# Shaping a minibinder against FsymDg_2471

A leucine on a loop, with glycines close by on either side, is the landmark of this site on the UPF0311 protein FsymDg_2471 from Actinomycetes. An 80-residue helical minibinder lies against that loop and the neighbouring strands, loops and helix. All structures and changes in binding described here are computed predictions, and none has been checked by measurement.

Target sequence: MSETATDAGLDAALTVAEEFVYRAELSPPLAVGTGPFGTRLFFGFAGGRVTGRRINADVLADSGGDWVLIGLDGFGRIDVRGLWRTDDDATIYVQYTGLVEMNEAVGTALQTGGTTSHTDQYLSITLRFETGDERYAWLQRRVFVGRGRLVNGAIEFGVFRID

Starting binder: MKMTEREEVIKRLFGIAFMYDRGTDDPDEALEKFLDDLRVYHGFSEEELERLRRLFSDVIEEARKEGAKTKSEFVLAFLR

The predicted pose of the binder on its target:
Amino acid sequence: MSETATDAGLDAALTVAEEFVYRAELSPPLAVGTGPFGTRLFFGFAGGRVTGRRINADVLADSGGDWVLIGLDGFGRIDVRGLWRTDDDATIYVQYTGLVEMNEAVGTALQTGGTTSHTDQYLSITLRFETGDERYAWLQRRVFVGRGRLVNGAIEFGVFRID
Amino acid sequence: MKMTEREEVIKRLFGIAFMYDRGTDDPDEALEKFLDDLRVYHGFSEEELERLRRLFSDVIEEARKEGAKTKSEFVLAFLR
């Protein structure tokens, strides 16, 4: 973005707001294996936690997982569906896609149950939500993005609302 | 022998595939399966496959010389 972004280039401002931290605990993956579309793994949810000012929830175990597809370009294509249960008993359907750079840092952290920093890899997602609970209907009226890292064998995202 | 950046990416992909392969703990067996998948599904030439075989077999042998014995140790050699 140039310093004169309002002159001739991008007139639309992009504003983001911090919403919550999302930590997904994963079961040992199940390998579909290498085939014509790349290498497919399934990382089921074993649990996790969502913590923010407007939402606090558990990731429901066995409610879904990541059907990641890793290509010969070294990137995994994140493909997740799952359910969250809020502390005040709403059920939230979550769906997201994204990219994870499968580099040395990520591979080693997966092997060892280790931790990366946010700058060790590209790991970003876009998220959408559904719920019948009016208290959380605001989740359905925006696009959300996340930037993540591995933390002791779990995946942790800072999640932001695009306004 | 110096790997290209693309070959380094493929090396790490093999490491990940081997890490989660329940069918074998033997890196040589896993490597041949992986190369066959590249040939069958991704159109790698016999020349490309032979070069990858030499490069990745060298990774396995260097790991053995450094004392690697377990699947995890061989996997780590490929993830670097």

The landmark is the target's Leu72. Every mutation is in the binder, and each variant is compared with the parent, meaning the best design so far.

## L13I, A17G, V75D

What happens with L13I and A17G in helix 1 and V75D in helix 4? Predicted affinity is lower. Leu13 reaches the target's Ile70 and Leu72, but isoleucine keeps only Leu72. Gly17, like the alanine before it, hardly meets the target. Asp75 largely gives up valine's packing against the target's Gln111, and binder Ser72 loses its hydrogen bond there. Looser packing and a helix-weakening glycine may both contribute.

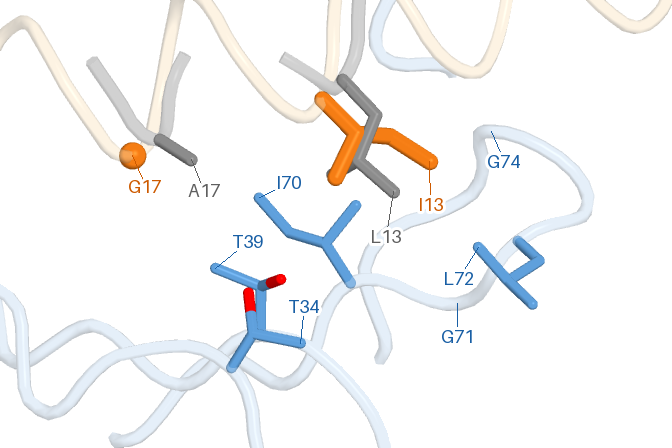
L13I and A17G near the target's Thr34, Ile70 and Leu72, with old side chains gray, new ones orange and target residues blue. Only one of the repeated predictions is pictured each time, with dashes for its possible hydrogen bonds; a bond that most other predictions lack is treated as absent in the text.

## R12V, I16A, F44L

Does it matter if R12V, I16A and F44L shrink their side chains together? Predicted binding is sharply reduced, and the complex cannot be modelled reliably. In the parent, Arg12 rests on the target's Asn103 and Glu104, Ile16 on Met102, and Phe44 on Leu72. Smaller replacements probably leave these surfaces poorly covered.

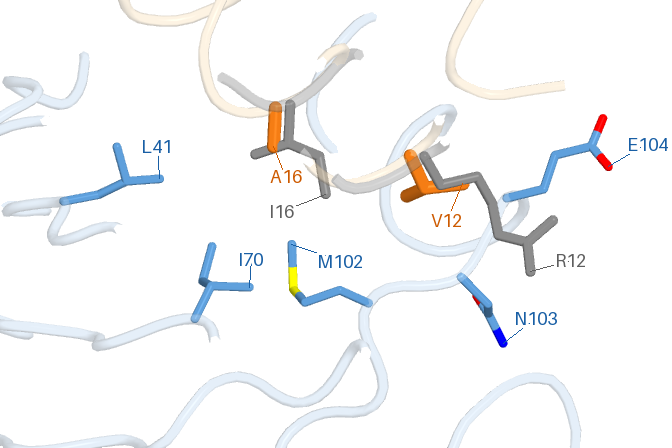
R12V and I16A beside the target's Met102, Asn103 and Glu104.

## R12N, D37E, L79T

How do R12N, D37E and L79T, each in a different helix, fare? The variant scores far below the parent. Asn12 hydrogen-bonds to the backbone of the target's Met102 and Asn103 but leaves Glu104, as does binder Arg80. Glu37 keeps aspartate's contact with target Thr34. Thr79 stays on target Gly107 and adds a backbone hydrogen bond to Thr108, yet loses leucine's contact with Gln111. The new bonds apparently cannot repay the lost packing.

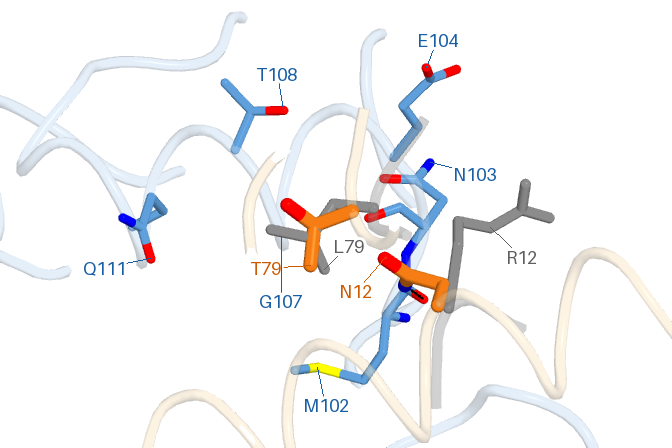
L79T and R12N with the target's Met102, Asn103, Glu104, Gly107, Thr108 and Gln111.

## R12A, Y20V, R80N

And R12A, Y20V and R80N? Predicted affinity is much lower, with no dependable placement of the binder. Both arginines that touch the target's acidic Glu104 are gone, along with the loop tyrosine that covers its Pro29, Leu41 and Phe43. Lost charge, lost ring surface or both could be responsible.

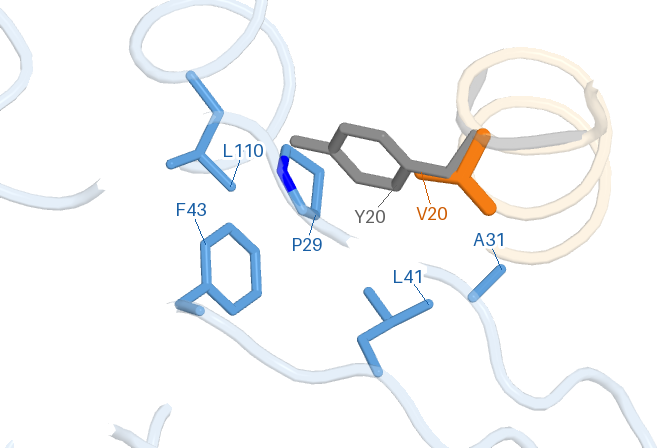
Y20V facing the target's Pro29, Leu41 and Phe43.

## Y41F, R80K

What comes of Y41F in helix 2 with R80K at the C-terminus? Predicted binding is essentially unchanged, and the parent stays. Phe41 lies on the target's Gly35 and Pro36 just as tyrosine does, suggesting that the hydroxyl is dispensable. Lys80 keeps the positive charge but only grazes target Glu104.

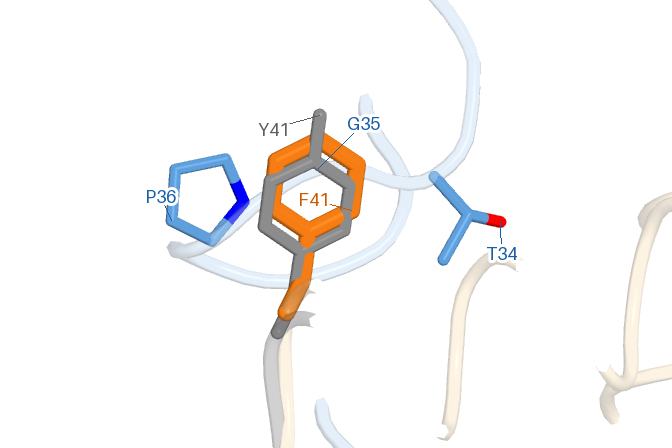
Y41F beside the target's Thr34, Gly35 and Pro36.

## F44W, L79G

Where does pairing F44W with L79G lead? To a score far below the parent's. Trp44, though larger than phenylalanine, scarcely reaches the target's Leu72. Gly79 has no side chain to cover target Gly107 and Gln111, and binder Arg80 leaves Glu104. New contacts elsewhere, including a hydrogen bond from binder Arg22 to the backbone of target Pro29, do not appear to compensate.

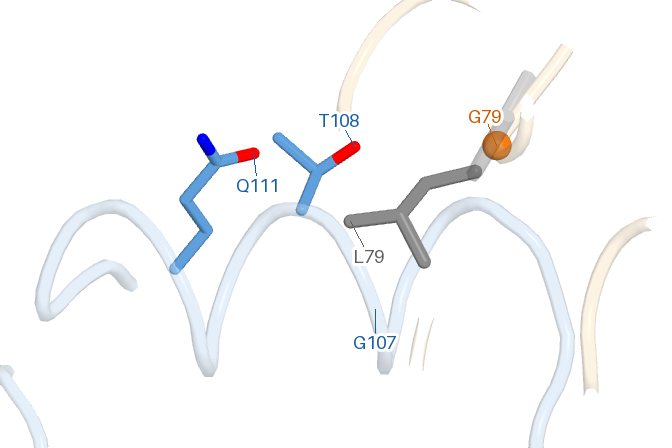
L79G opposite the target's Gly107, Thr108 and Gln111.

## F18W, Y20F, Y41F

What if F18W, Y20F and Y41F exchange aromatic rings for other aromatic rings? Predicted affinity is higher, and this variant becomes the parent. Position 18 has no lasting target contact before or after. Phe20 keeps the target's Pro29 and Leu41 but drops Phe43, while Phe41 holds Gly35 and Pro36. Y41F was part of a neutral pair earlier, so the other mutations are likelier sources. Losing a hydroxyl may suit the nonpolar patch at position 20, though the contacts do not explain the gain.

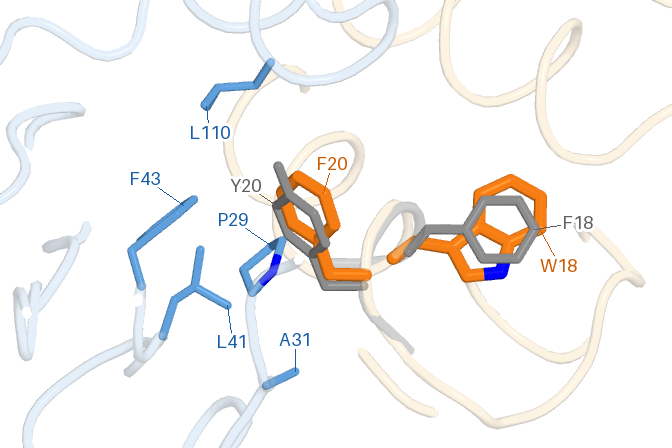
Y20F and F18W, with the target's Pro29, Leu41, Phe43 and Leu110.

## G15A, S72K

How does this parent take G15A in helix 1 and S72K in helix 4? Predicted binding is improved, and both mutations are carried forward. Position 15 makes no consistent target contact, but alanine favors a helix more than glycine does and may steady the fold. Lys72 trades serine's hydrogen bonding to the target's Gln111 for packing against it, plausibly through its long carbon chain. Binder Arg80 slips from Glu104. Either mutation could account for the gain.

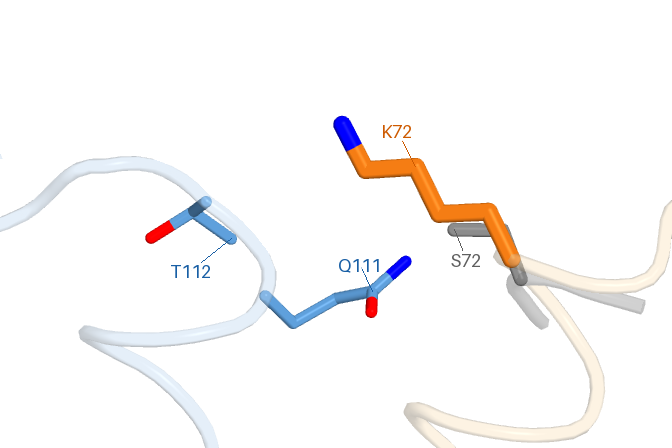
S72K next to the target's Gln111 and Thr112.

## M1L, H42Y, R80K

Do M1L, H42Y and R80K shift the balance? The variant scores about level with the parent, which is retained. Position 1 stays clear of the target, and position 80 only brushes Glu104 either way. Tyr42 keeps histidine's contact with target Leu72 but loses its hydrogen bond to the Gly35 backbone. Binder Phe41 picks up target Thr34, which may offset that loss.

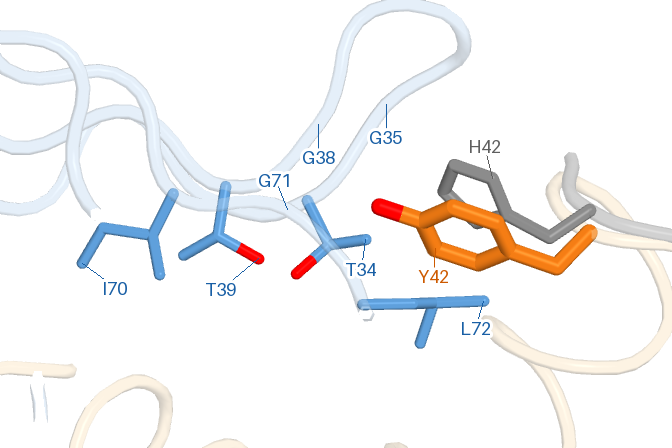
H42Y among the target's Thr34, Gly35 and Leu72.

## F20H, F34W, V75I

What is the effect of F20H, F34W and V75I? Predicted affinity is lower. In this parent Phe20 touches the target's Pro29 and Leu110; His20 touches Pro29 and Leu41, placing a more polar ring on a greasy patch. Trp34, like phenylalanine, only skims the target, and Ile75 keeps valine's contact with Gln111. Binder Val9 and Leu13 lose target Asp73 and Ile70 respectively, hinting that helix 1 sits less well.

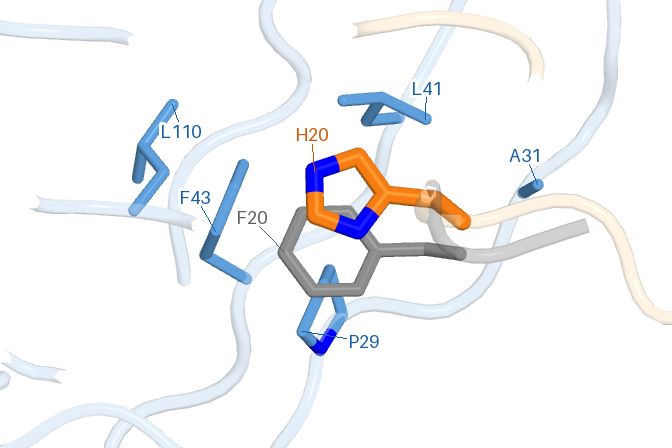
F20H against the target's Pro29, Leu41 and Leu110.

## R12Q, L13M, F44Y

What about R12Q, L13M and F44Y? Predicted binding is reduced. Uncharged Gln12 only brushes the target's Asn103 and Glu104, where arginine rests firmly. Met13 keeps target Leu72 and exchanges Ile70 for Gly74 and Met102, while Tyr44 loses most of phenylalanine's contact with Leu72. Binder Arg6 gains a hydrogen bond to that leucine's backbone, but this seemingly cannot offset the looser fit.

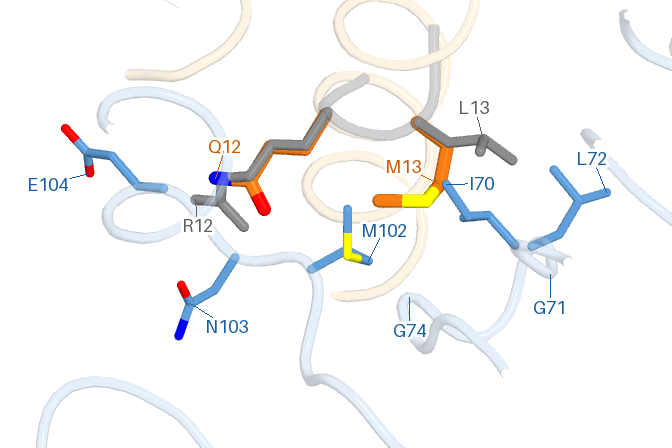
L13M and R12Q with the target's Ile70, Leu72, Gly74, Met102, Asn103 and Glu104.

## F20L, H42E, V75S

How does the design respond to F20L, H42E and V75S? Predicted affinity is far lower, and no trustworthy bound structure emerges. The mutations remove the ring on the target's Pro29 and Leu110, put a negative charge where histidine meets Gly35 and Leu72, and shrink the side chain on Gln111. Each could plausibly contribute.

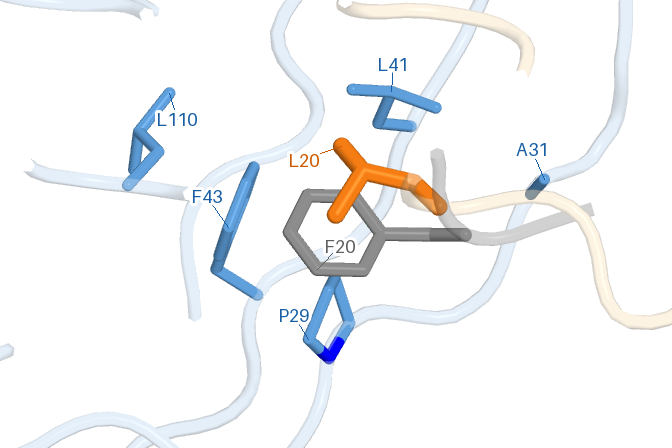
F20L near the target's Pro29, Leu41 and Leu110.

## H42Y, R80K

What do H42Y and R80K do without M1L? Predicted binding is about unchanged, so the parent stands. Again Tyr42 keeps the target's Leu72 without the bond to Gly35, binder Phe41 gains Thr34, and Lys80 remains marginal. M1L therefore seems to make little difference.

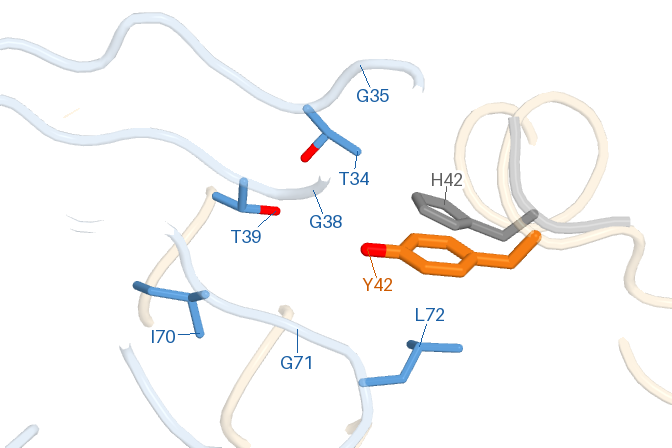
H42Y with the target's Thr34, Gly35 and Leu72.

## F34N, D37E

What follows from F34N and D37E, both in helix 2? The variant scores below the parent. Asn34 loses phenylalanine's faint touch on the target's Thr34, while Glu37 still rests there. Elsewhere, binder His42 loses its hydrogen bond to Gly35, Val9 leaves Asp73, and Leu13 shifts from Ile70 to Gly74. Such scattered changes suggest that Phe34 may support the binder's own fold.

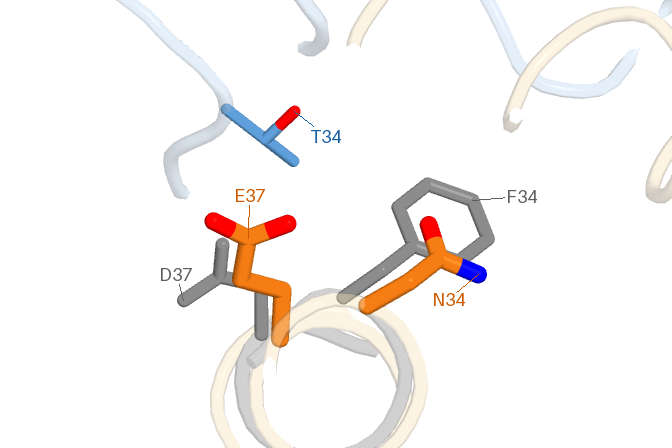
D37E and F34N beside the target's Thr34.

## V9N, W18L

How do V9N and W18L play out in helix 1? Predicted binding is greatly reduced. Asn9 keeps valine's contact with the target's Asp73, hydrogen-bonds to its backbone and reaches Gly74. Leu18, like tryptophan, stays off the target. However, binder Arg12 loses Glu104 and Phe20 loses Leu110. Asparagine's poor fit to helices, or the missing bulk at position 18, may disturb the helix.

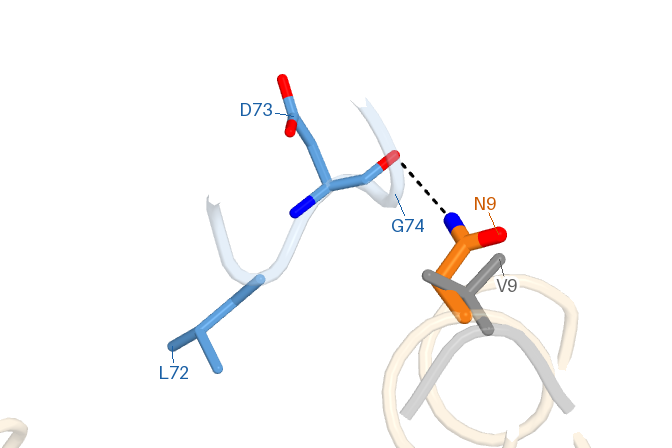
V9N by the target's Leu72, Asp73 and Gly74.

## H42W, F44I

What results from H42W with F44I? Predicted affinity is lower. Trp42 preserves the hydrogen bond to the target's Gly35 and the contact with Leu72, and spreads onto Thr34, Gly38 and Gly71. Ile44, though, barely reaches Leu72, and binder Val9 leaves Asp73. Losing Phe44 may outweigh the broader contact, although tryptophan's bulk could also be at fault.

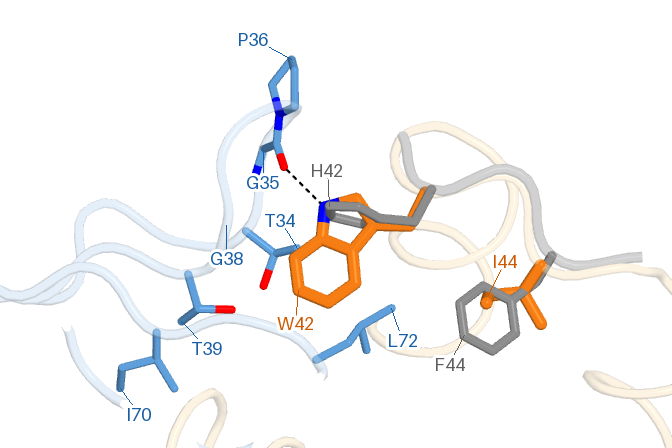
H42W and F44I around the target's Thr34, Gly35, Gly38 and Leu72.

## What the target asks of a binder

The best design carries G15A, F18W, Y20F, Y41F and S72K. Its predicted affinity is higher than that of the starting binder, and its interface is modelled with confidence.

Final binder: MKMTEREEVIKRLFAIAWMFDRGTDDPDEALEKFLDDLRVFHGFSEEELERLRRLFSDVIEEARKEGAKTKKEFVLAFLR

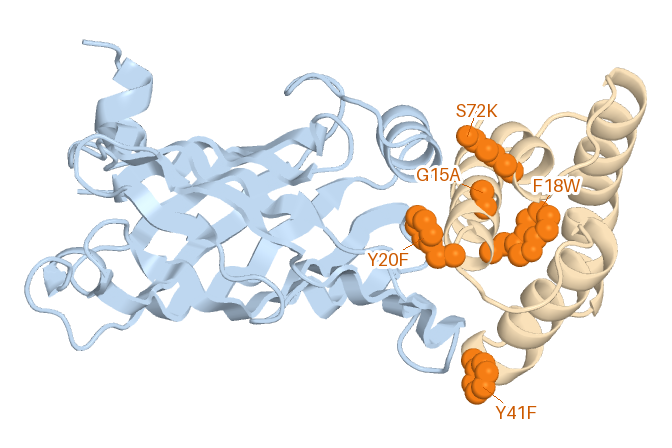
The final complex, with the target pale blue, the binder pale orange and side chains that differ from the start as orange spheres.

Because mutations arrive in groups, lessons about single positions are inferences. Around the target's Leu72, the predictions favor binder Leu13, Phe44 and a ring at position 42, either histidine or tyrosine, with Val9 on neighbouring Asp73. They favor a long, positive Arg12 at Asn103 and Glu104, and nonpolar Ile16 on Met102. Phenylalanine suits position 20 over the target's Pro29 and position 41 over Gly35 and Pro36, with Asp37 on Thr34. The target's helix, from Gly107 to Gln111, is covered by the carbon-rich side chains of binder Met19, Lys72, Val75, Leu76 and Leu79. Away from the interface, Ala15 and Trp18 may help the fold, while position 80 tolerates lysine.

The predictions weigh against shrinking these contact residues, replacing Arg12 or Phe44, putting polar residues at positions 9, 75 or 79, and trading close packing for an extra hydrogen bond.